# Fitting a helical minibinder to a DUF3024 protein

An isoleucine stood out from a helix of the target, a DUF3024 domain-containing protein from Chloroflexota, with a glutamate one turn before it and a lysine one turn after. A 64-residue minibinder lay against this mixed patch of hydrocarbon and charge. All structures and outcomes here were computed, and no binding was measured.

Target sequence: MNPTEYLIVIKTTIVANPIIASHQITRQRSSDYDAYIRVIASFIDNSRLEIMEYARITVEDDMELTRYSYHWMDSDNNLLIRWDNAEHYPDLPNFPYHLHDGDEKNVVPGEPMNISRVLDLIAERLEK

Starting binder: MSREEREEFERAMEELDELFEEFLQDFVKKYGNSPDKRKIIKLFVKIYLRIRRRIESAFEEAAQ

Predicted starting complex, target first:
């Protein structure tokens, strides 16, 4: 898979997701060796997800998601959860994977994420 | 093949990608994305990427 194909897969994943009411791609860029995308998705409950992904081609000619931020907020722009892998918390278990739960300063250990996994977690919360 | 011709090809491929995205949006709007429909959507994406790679390969072959 190459960087341009990676962007197509990300965009089609968003298009096919049933809880997304609308989305806007605010930036996208690809080269022979990397891809970058930002998307704002609005959900059926009027909450929003700000998506950022940076992926690079590997030596095996596959794509690696190296940096991401998935910022979920309510209709008043209050943080619900942000999943990211920014290297700011080296003492946390599972570094660099973490999330901010309800408050920017409430940082807890996380797991590696991707857009499909984040959307599944949000869908589970919206079912309630 | 000139730089101008390559840039025109790249723009044409971007337009094709946009048309494919619009097609999928319209498909989801009309038919939904139940488990059976998601299988069809995955097949559309797989076929599109195969066609896209063949078009790019044909262009590069003509450029040599």
């Amino acid at each position: 898979m190459n960087p341009t194909e990676y962007l197509i897969v990300i965009k089609t994943t968003i298009v096919a997701n049933p809880i997304i009411a609308s989305h806007q791609i605010t930036r996208q860029r690809s080269s022979d060796y990397d891809a970058y995308i930002r998307v704002i998705a609005s959900f059926i409950d009027n909450s929003r997800l700000e998506i950022m992904e940076y992926a690079r081609i590997t030596v095996e000619d596959d794509m690696e998601l190296t940096r991401y931020s998935y910022h979920w907020m309510d209709s008043d722009n209050n943080l619900l959860i942000r999943w990211d892998n920014a290297e700011h918390y080296p003492d946390l278990p599972n570094f660099p994977y973490h999330l901010h739960d309800g408050d920017e300063k409430n940082v807890v250990p996380g797991e590696p994420m991707n857009i499909s996994r984040v959307l599944d977690l949000i869908a589970e919360r919206l079912e309630k | 093949m000139s730089r101008e011709e390559r840039e025109e090809f790249e723009r044409a491929m971007e337009e094709l990608d946009e048309l494919f995205e619009e097609f999928l949006q319209d498909f989801v709007k009309k038919y939904g994305n139940s488990p059976d429909k998601r299988k069809i959507i995955k097949l559309f994406v797989k076929i599109y990427l195969r066609i896209r790679r063949r078009i790019e390969s044909a262009f590069e072959e003509a450029a040599q």

That isoleucine, the target's I8, met D17 from the binder's first helix and L49 and R52 from its second. On one side, the target's E5 touched binder L49 and formed a salt bridge with R53. On the other, its K11 paired with binder E21. Farther along, binder L24 and V45 rested on the target's T12, Q25 on V15, and I41 on A16, while the binder's loop residue N33 reached A16 and P18.

Each round tested substitutions in the baseline, the best design up to that point.

## Round 1: E56I

E56I, in the binder's second helix, left predicted affinity about the same. Neither the glutamate nor the isoleucine held a steady contact with the target, so the added hydrophobic surface apparently had nothing to cover. The baseline kept E56.

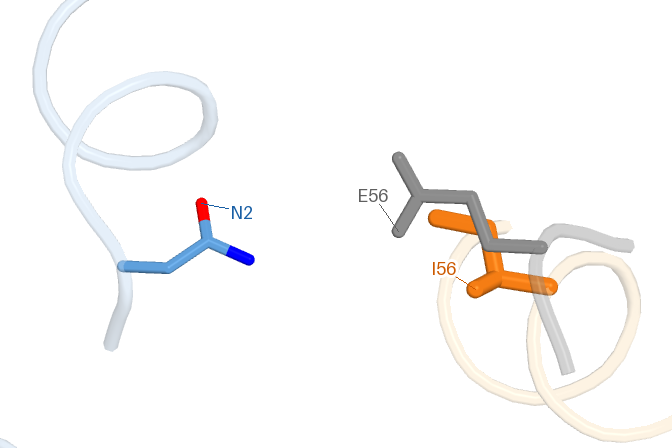
E56I near the target's N2, with the old side chain in gray, the new one in orange and the target in blue. Throughout, dashed lines are the polar contacts of just the one model drawn; only those that persist from model to model count as bonds in the text.

## Round 2: L49H, R52N and R53E

Together, L49H, R52N and R53E were predicted to be severely damaging, and they were dropped. These second-helix positions had covered the target's E5 and I8, but the variant could not be placed reliably. It had put polar groups where leucine and arginine touched I8, and an acid where R53 paired with E5. Any of these changes could have contributed.

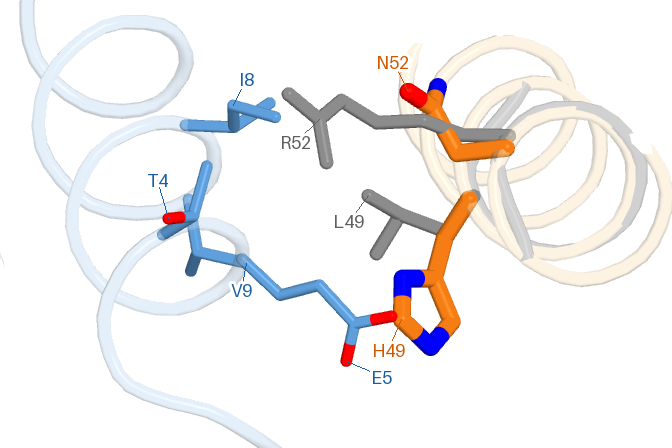
L49H and R52N laid onto the earlier design's pose, beside the target's T4, E5, I8 and V9.

## Round 3: R52T

The calculation strongly disfavored R52T, which left no dependable model of the complex. Binder R52 had lain against the target's I8. Although arginine ends in a charge, its long stem can make nonpolar contact, and a short, branched threonine probably could not stand in for it. The arginine stayed.

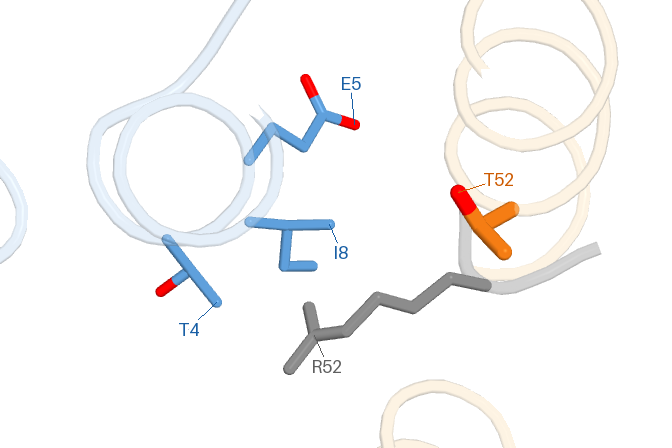
R52T with the target's T4, E5 and I8.

## Round 4: Q25T

Q25T was predicted to be tolerated, with no real gain, and was not adopted. In the binder's first helix, glutamine had rested on the target's V15, which the shorter threonine only grazed. Elsewhere, binder E56 now sat near the like charge of the target's E5. Close contact at position 25 seemed to count for little.

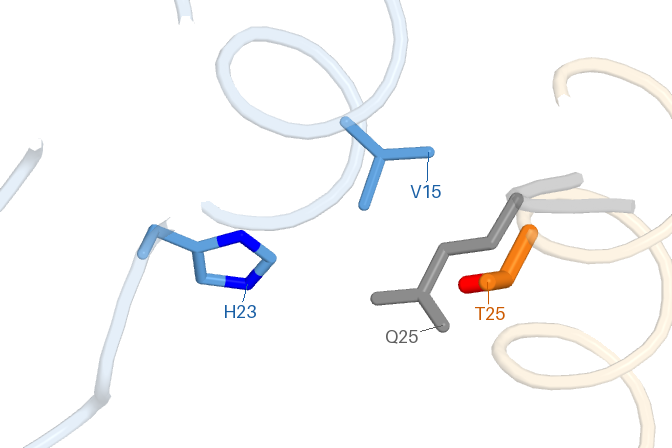
Q25T next to the target's V15 and H23.

## Round 5: Q25E

With Q25E, the prediction came out level with the baseline, which therefore stood. Glutamate has nearly the shape of glutamine and preserved the contact with the target's V15, while binder E56 again lay near the target's E5. Position 25 appeared largely indifferent to added charge as well as to shortening.

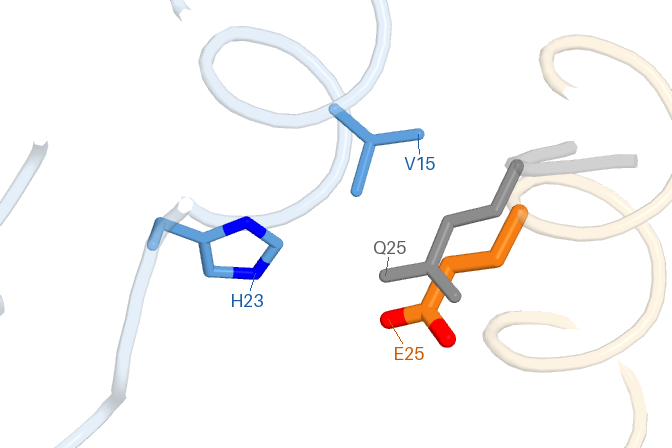
Q25E alongside the target's V15 and H23.

## Round 6: E21Q, Y48Q and L49A

The variant carrying E21Q, Y48Q and L49A was predicted to bind far more weakly and was discarded. In the baseline, binder E21 formed a salt bridge with the target's K11, Y48 brushed I8, and L49 covered E5 and I8. The substitutions removed a charge, an aromatic ring and most of the leucine side chain. No trustworthy arrangement emerged, and their effects could not be separated.

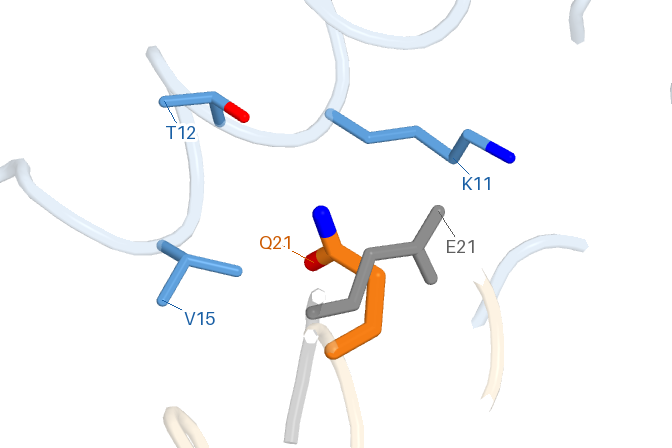
E21Q with the target's K11, T12 and V15.

## Round 7: V45L

Predicted affinity was much higher with V45L, which entered the baseline. From the binder's second helix, valine had touched only the target's T12, whereas leucine reached both T12 and V9. Binder F20 also came to rest on the target's I8, although E56 sat near the like-charged E5. The extra carbon probably filled unused space and extended the nonpolar core of the interface. Leucine also suits a helix better than valine does.

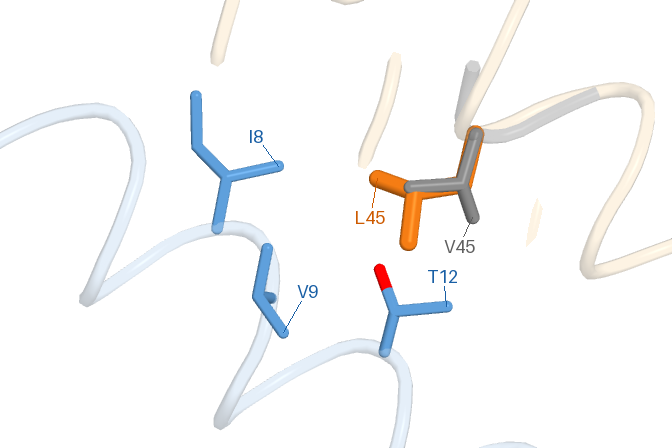
V45L facing the target's I8, V9 and T12.

## Round 8: L45F

L45F came out far behind in the prediction, so the leucine remained. The fit against the target's V9 and T12 gave way to a complex too uncertain to interpret. Phenylalanine is also hydrophobic, but its broad, rigid ring may have been too much for a space that accepted a branched chain.

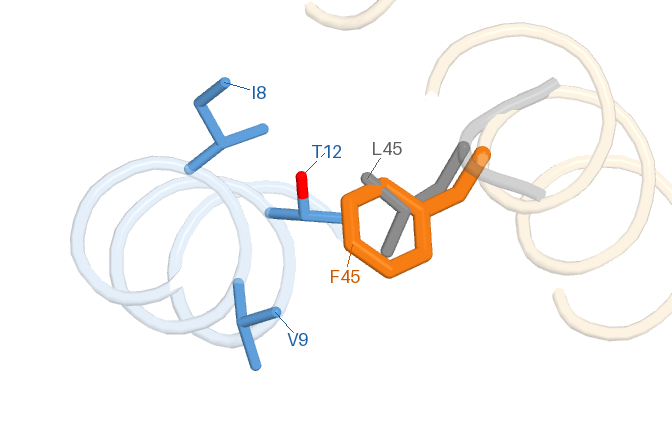
L45F against the target's I8, V9 and T12.

## Round 9: L49Y

The calculation heavily disfavored L49Y, and it was set aside. Binder L49 had nestled against the target's E5 and I8, but with tyrosine no convincing placement was found. A larger ring tipped with a hydroxyl plausibly crowded the space between the binder's second helix and the target.

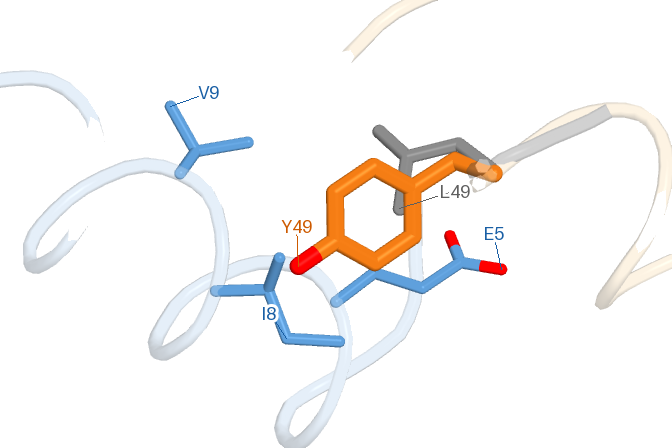
L49Y laid onto the earlier design's pose, near the target's E5, I8 and V9.

## Round 10: R53K

R53K made little difference to predicted affinity and was not kept. Arginine had formed a salt bridge with the target's E5, which lysine only skimmed. Binder D17, meanwhile, regained its contact with the target's I8. The salt bridge thus seemed dispensable, at least while the position stayed positively charged.

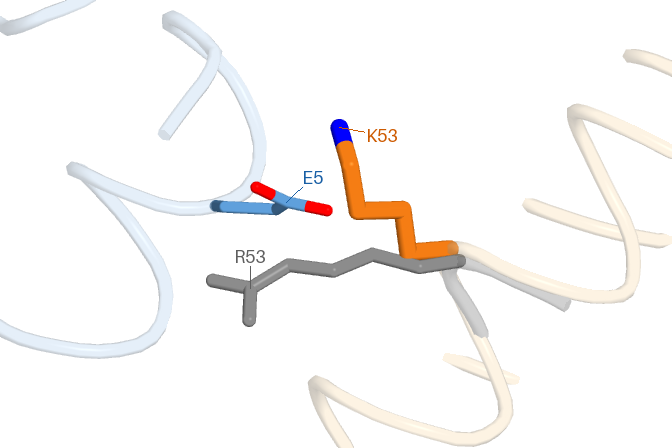
R53K opposite the target's E5.

## Round 11: E10D, N33T and A63M

The combination of E10D, N33T and A63M was predicted to be advantageous, and all three joined the baseline. Binder positions 10 and 63 had no lasting target contact before or after. In the loop, N33 had been hydrogen-bonding to the backbone of the target's A16 and N17 while touching A16 and P18. Threonine kept the packing but lost the hydrogen bonds. The contacts did not explain the gain, and no single substitution could be credited.

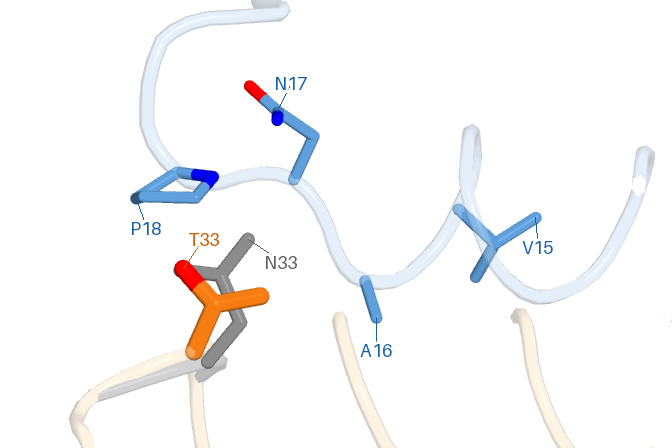
N33T beside the target's V15, A16, N17 and P18.

## Round 12: F20L, E21D and R52N

Predicted affinity was far lower with F20L, E21D and R52N, none of which was retained. Binder F20 had touched the target's I8, E21 had paired with K11, and R52 had by now spanned T4 and I8. All three side chains became smaller, and the binder's position became uncertain. The result agreed with the cost of shortening R52 in round 3, though the other substitutions may have added to it.

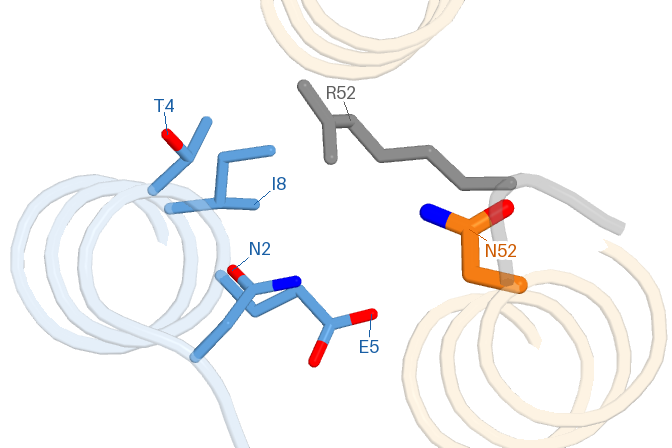
R52N with the target's N2, T4, E5 and I8.

## Round 13: V28E, L45F and E56S

A design with V28E, L45F and E56S fell far behind in the prediction and went no further. Binder V28 had rested on the target's V15, and L45 on V9 and T12. Binder E56 had hydrogen-bonded to the target's N2 while lying near E5. No reliable complex remained for comparison. Because L45F alone had been so costly in round 8, the result said little about its companions.

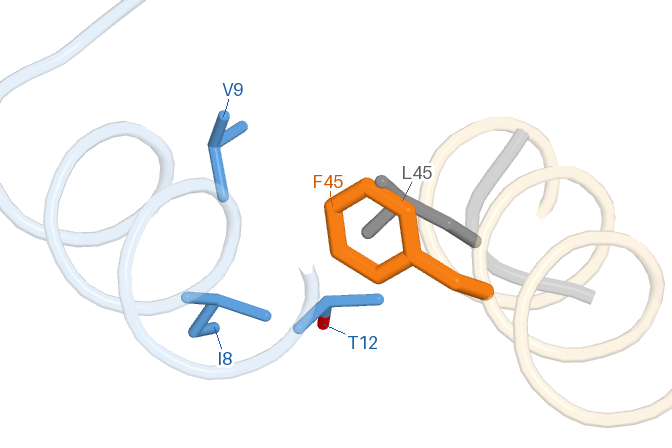
L45F beside the target's I8, V9 and T12.

## Round 14: E21I

With E21I, the binder was predicted to bind more tightly, and this variant became the baseline. Isoleucine in the first helix gave up the salt bridge to the target's K11 but still lay against that residue. Elsewhere, binder R52 lost touch with the target's T4. Lysine, like arginine, has a nonpolar stem, and covering it may have been worth more than an ion pair competing with water.

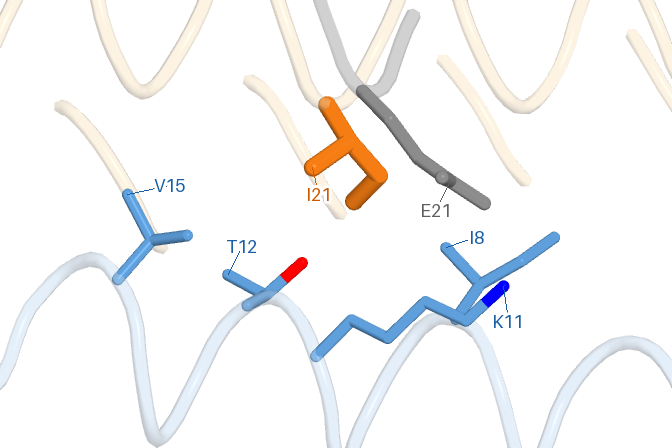
E21I among the target's I8, K11, T12 and V15.

## Round 15: L45Y

L45Y was predicted to be very damaging, and the baseline kept its leucine. Tyrosine still touched the target's T12 but lost V9, while binder R52 regained the target's T4. Together with the phenylalanine result, this suggested that shape mattered at position 45: leucine reached V9 in a way that an aromatic ring apparently could not reproduce.

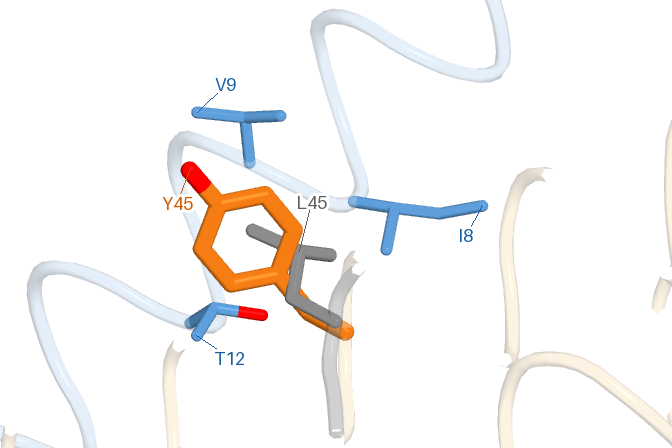
L45Y with the target's I8, V9 and T12.

## Round 16: R52M

Predicted affinity was lower with R52M, so it was not carried forward. Unlike arginine, methionine made no steady contact with the target. Binder L49 also lost its hold on the target's I8, although I21 gained one. A flexible nonpolar chain was evidently not enough. Since threonine had also fallen short, arginine's full length or its charged head probably helped seat this helix.

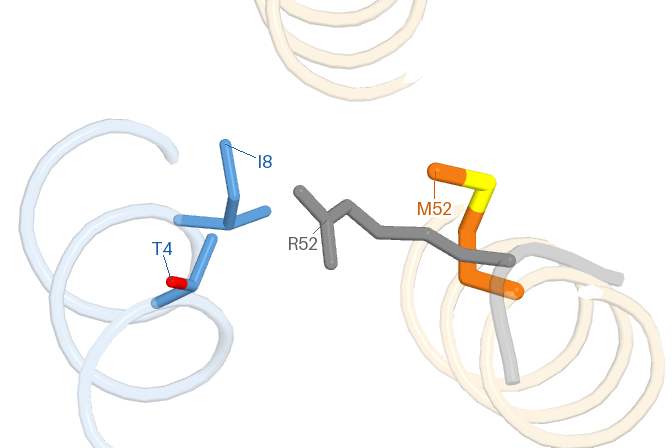
R52M near the target's T4 and I8.

## The resulting design

The best design was the one from round 14, which differed from the start by E10D, E21I, N33T, V45L and A63M. It was predicted to bind far more tightly than the starting binder, and its interface was modelled with confidence.

Final binder: MSREEREEFDRAMEELDELFIEFLQDFVKKYGTSPDKRKIIKLFLKIYLRIRRRIESAFEEAMQ

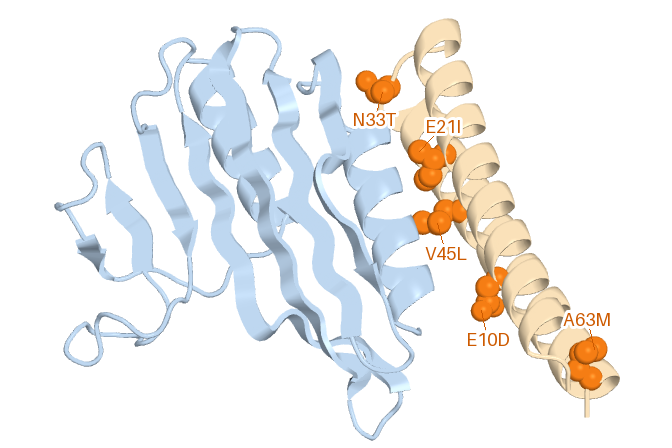
The whole final complex, with the target in pale blue, the binder in pale orange and the side chains that differ from the start as orange spheres.

## What the target wanted

The predictions favored close, largely nonpolar cover along the target's helix. Its I8 was surrounded by binder D17, F20, Y48, L49 and R52, while binder L24 and L45 covered T12. Toward the end of that helix, binder Q25, V28, I41 and T33 covered the target's V15, A16 and P18. Several of these positions were never varied alone, so their individual needs remained open.

The clearest preferences were for leucine at binder position 45, reaching the target's V9 as well as T12, for leucine over tyrosine at 49, and for arginine at 52. At position 21, the calculation preferred a hydrophobic isoleucine against the target's K11 to a salt-bridging glutamate. There was more latitude at the edges, where position 25 accepted threonine or glutamate, 53 accepted lysine and 56 accepted isoleucine. The changes to avoid, on these predictions, were aromatic rings at 45 or 49 and replacement of R52 with a shorter, uncharged side chain.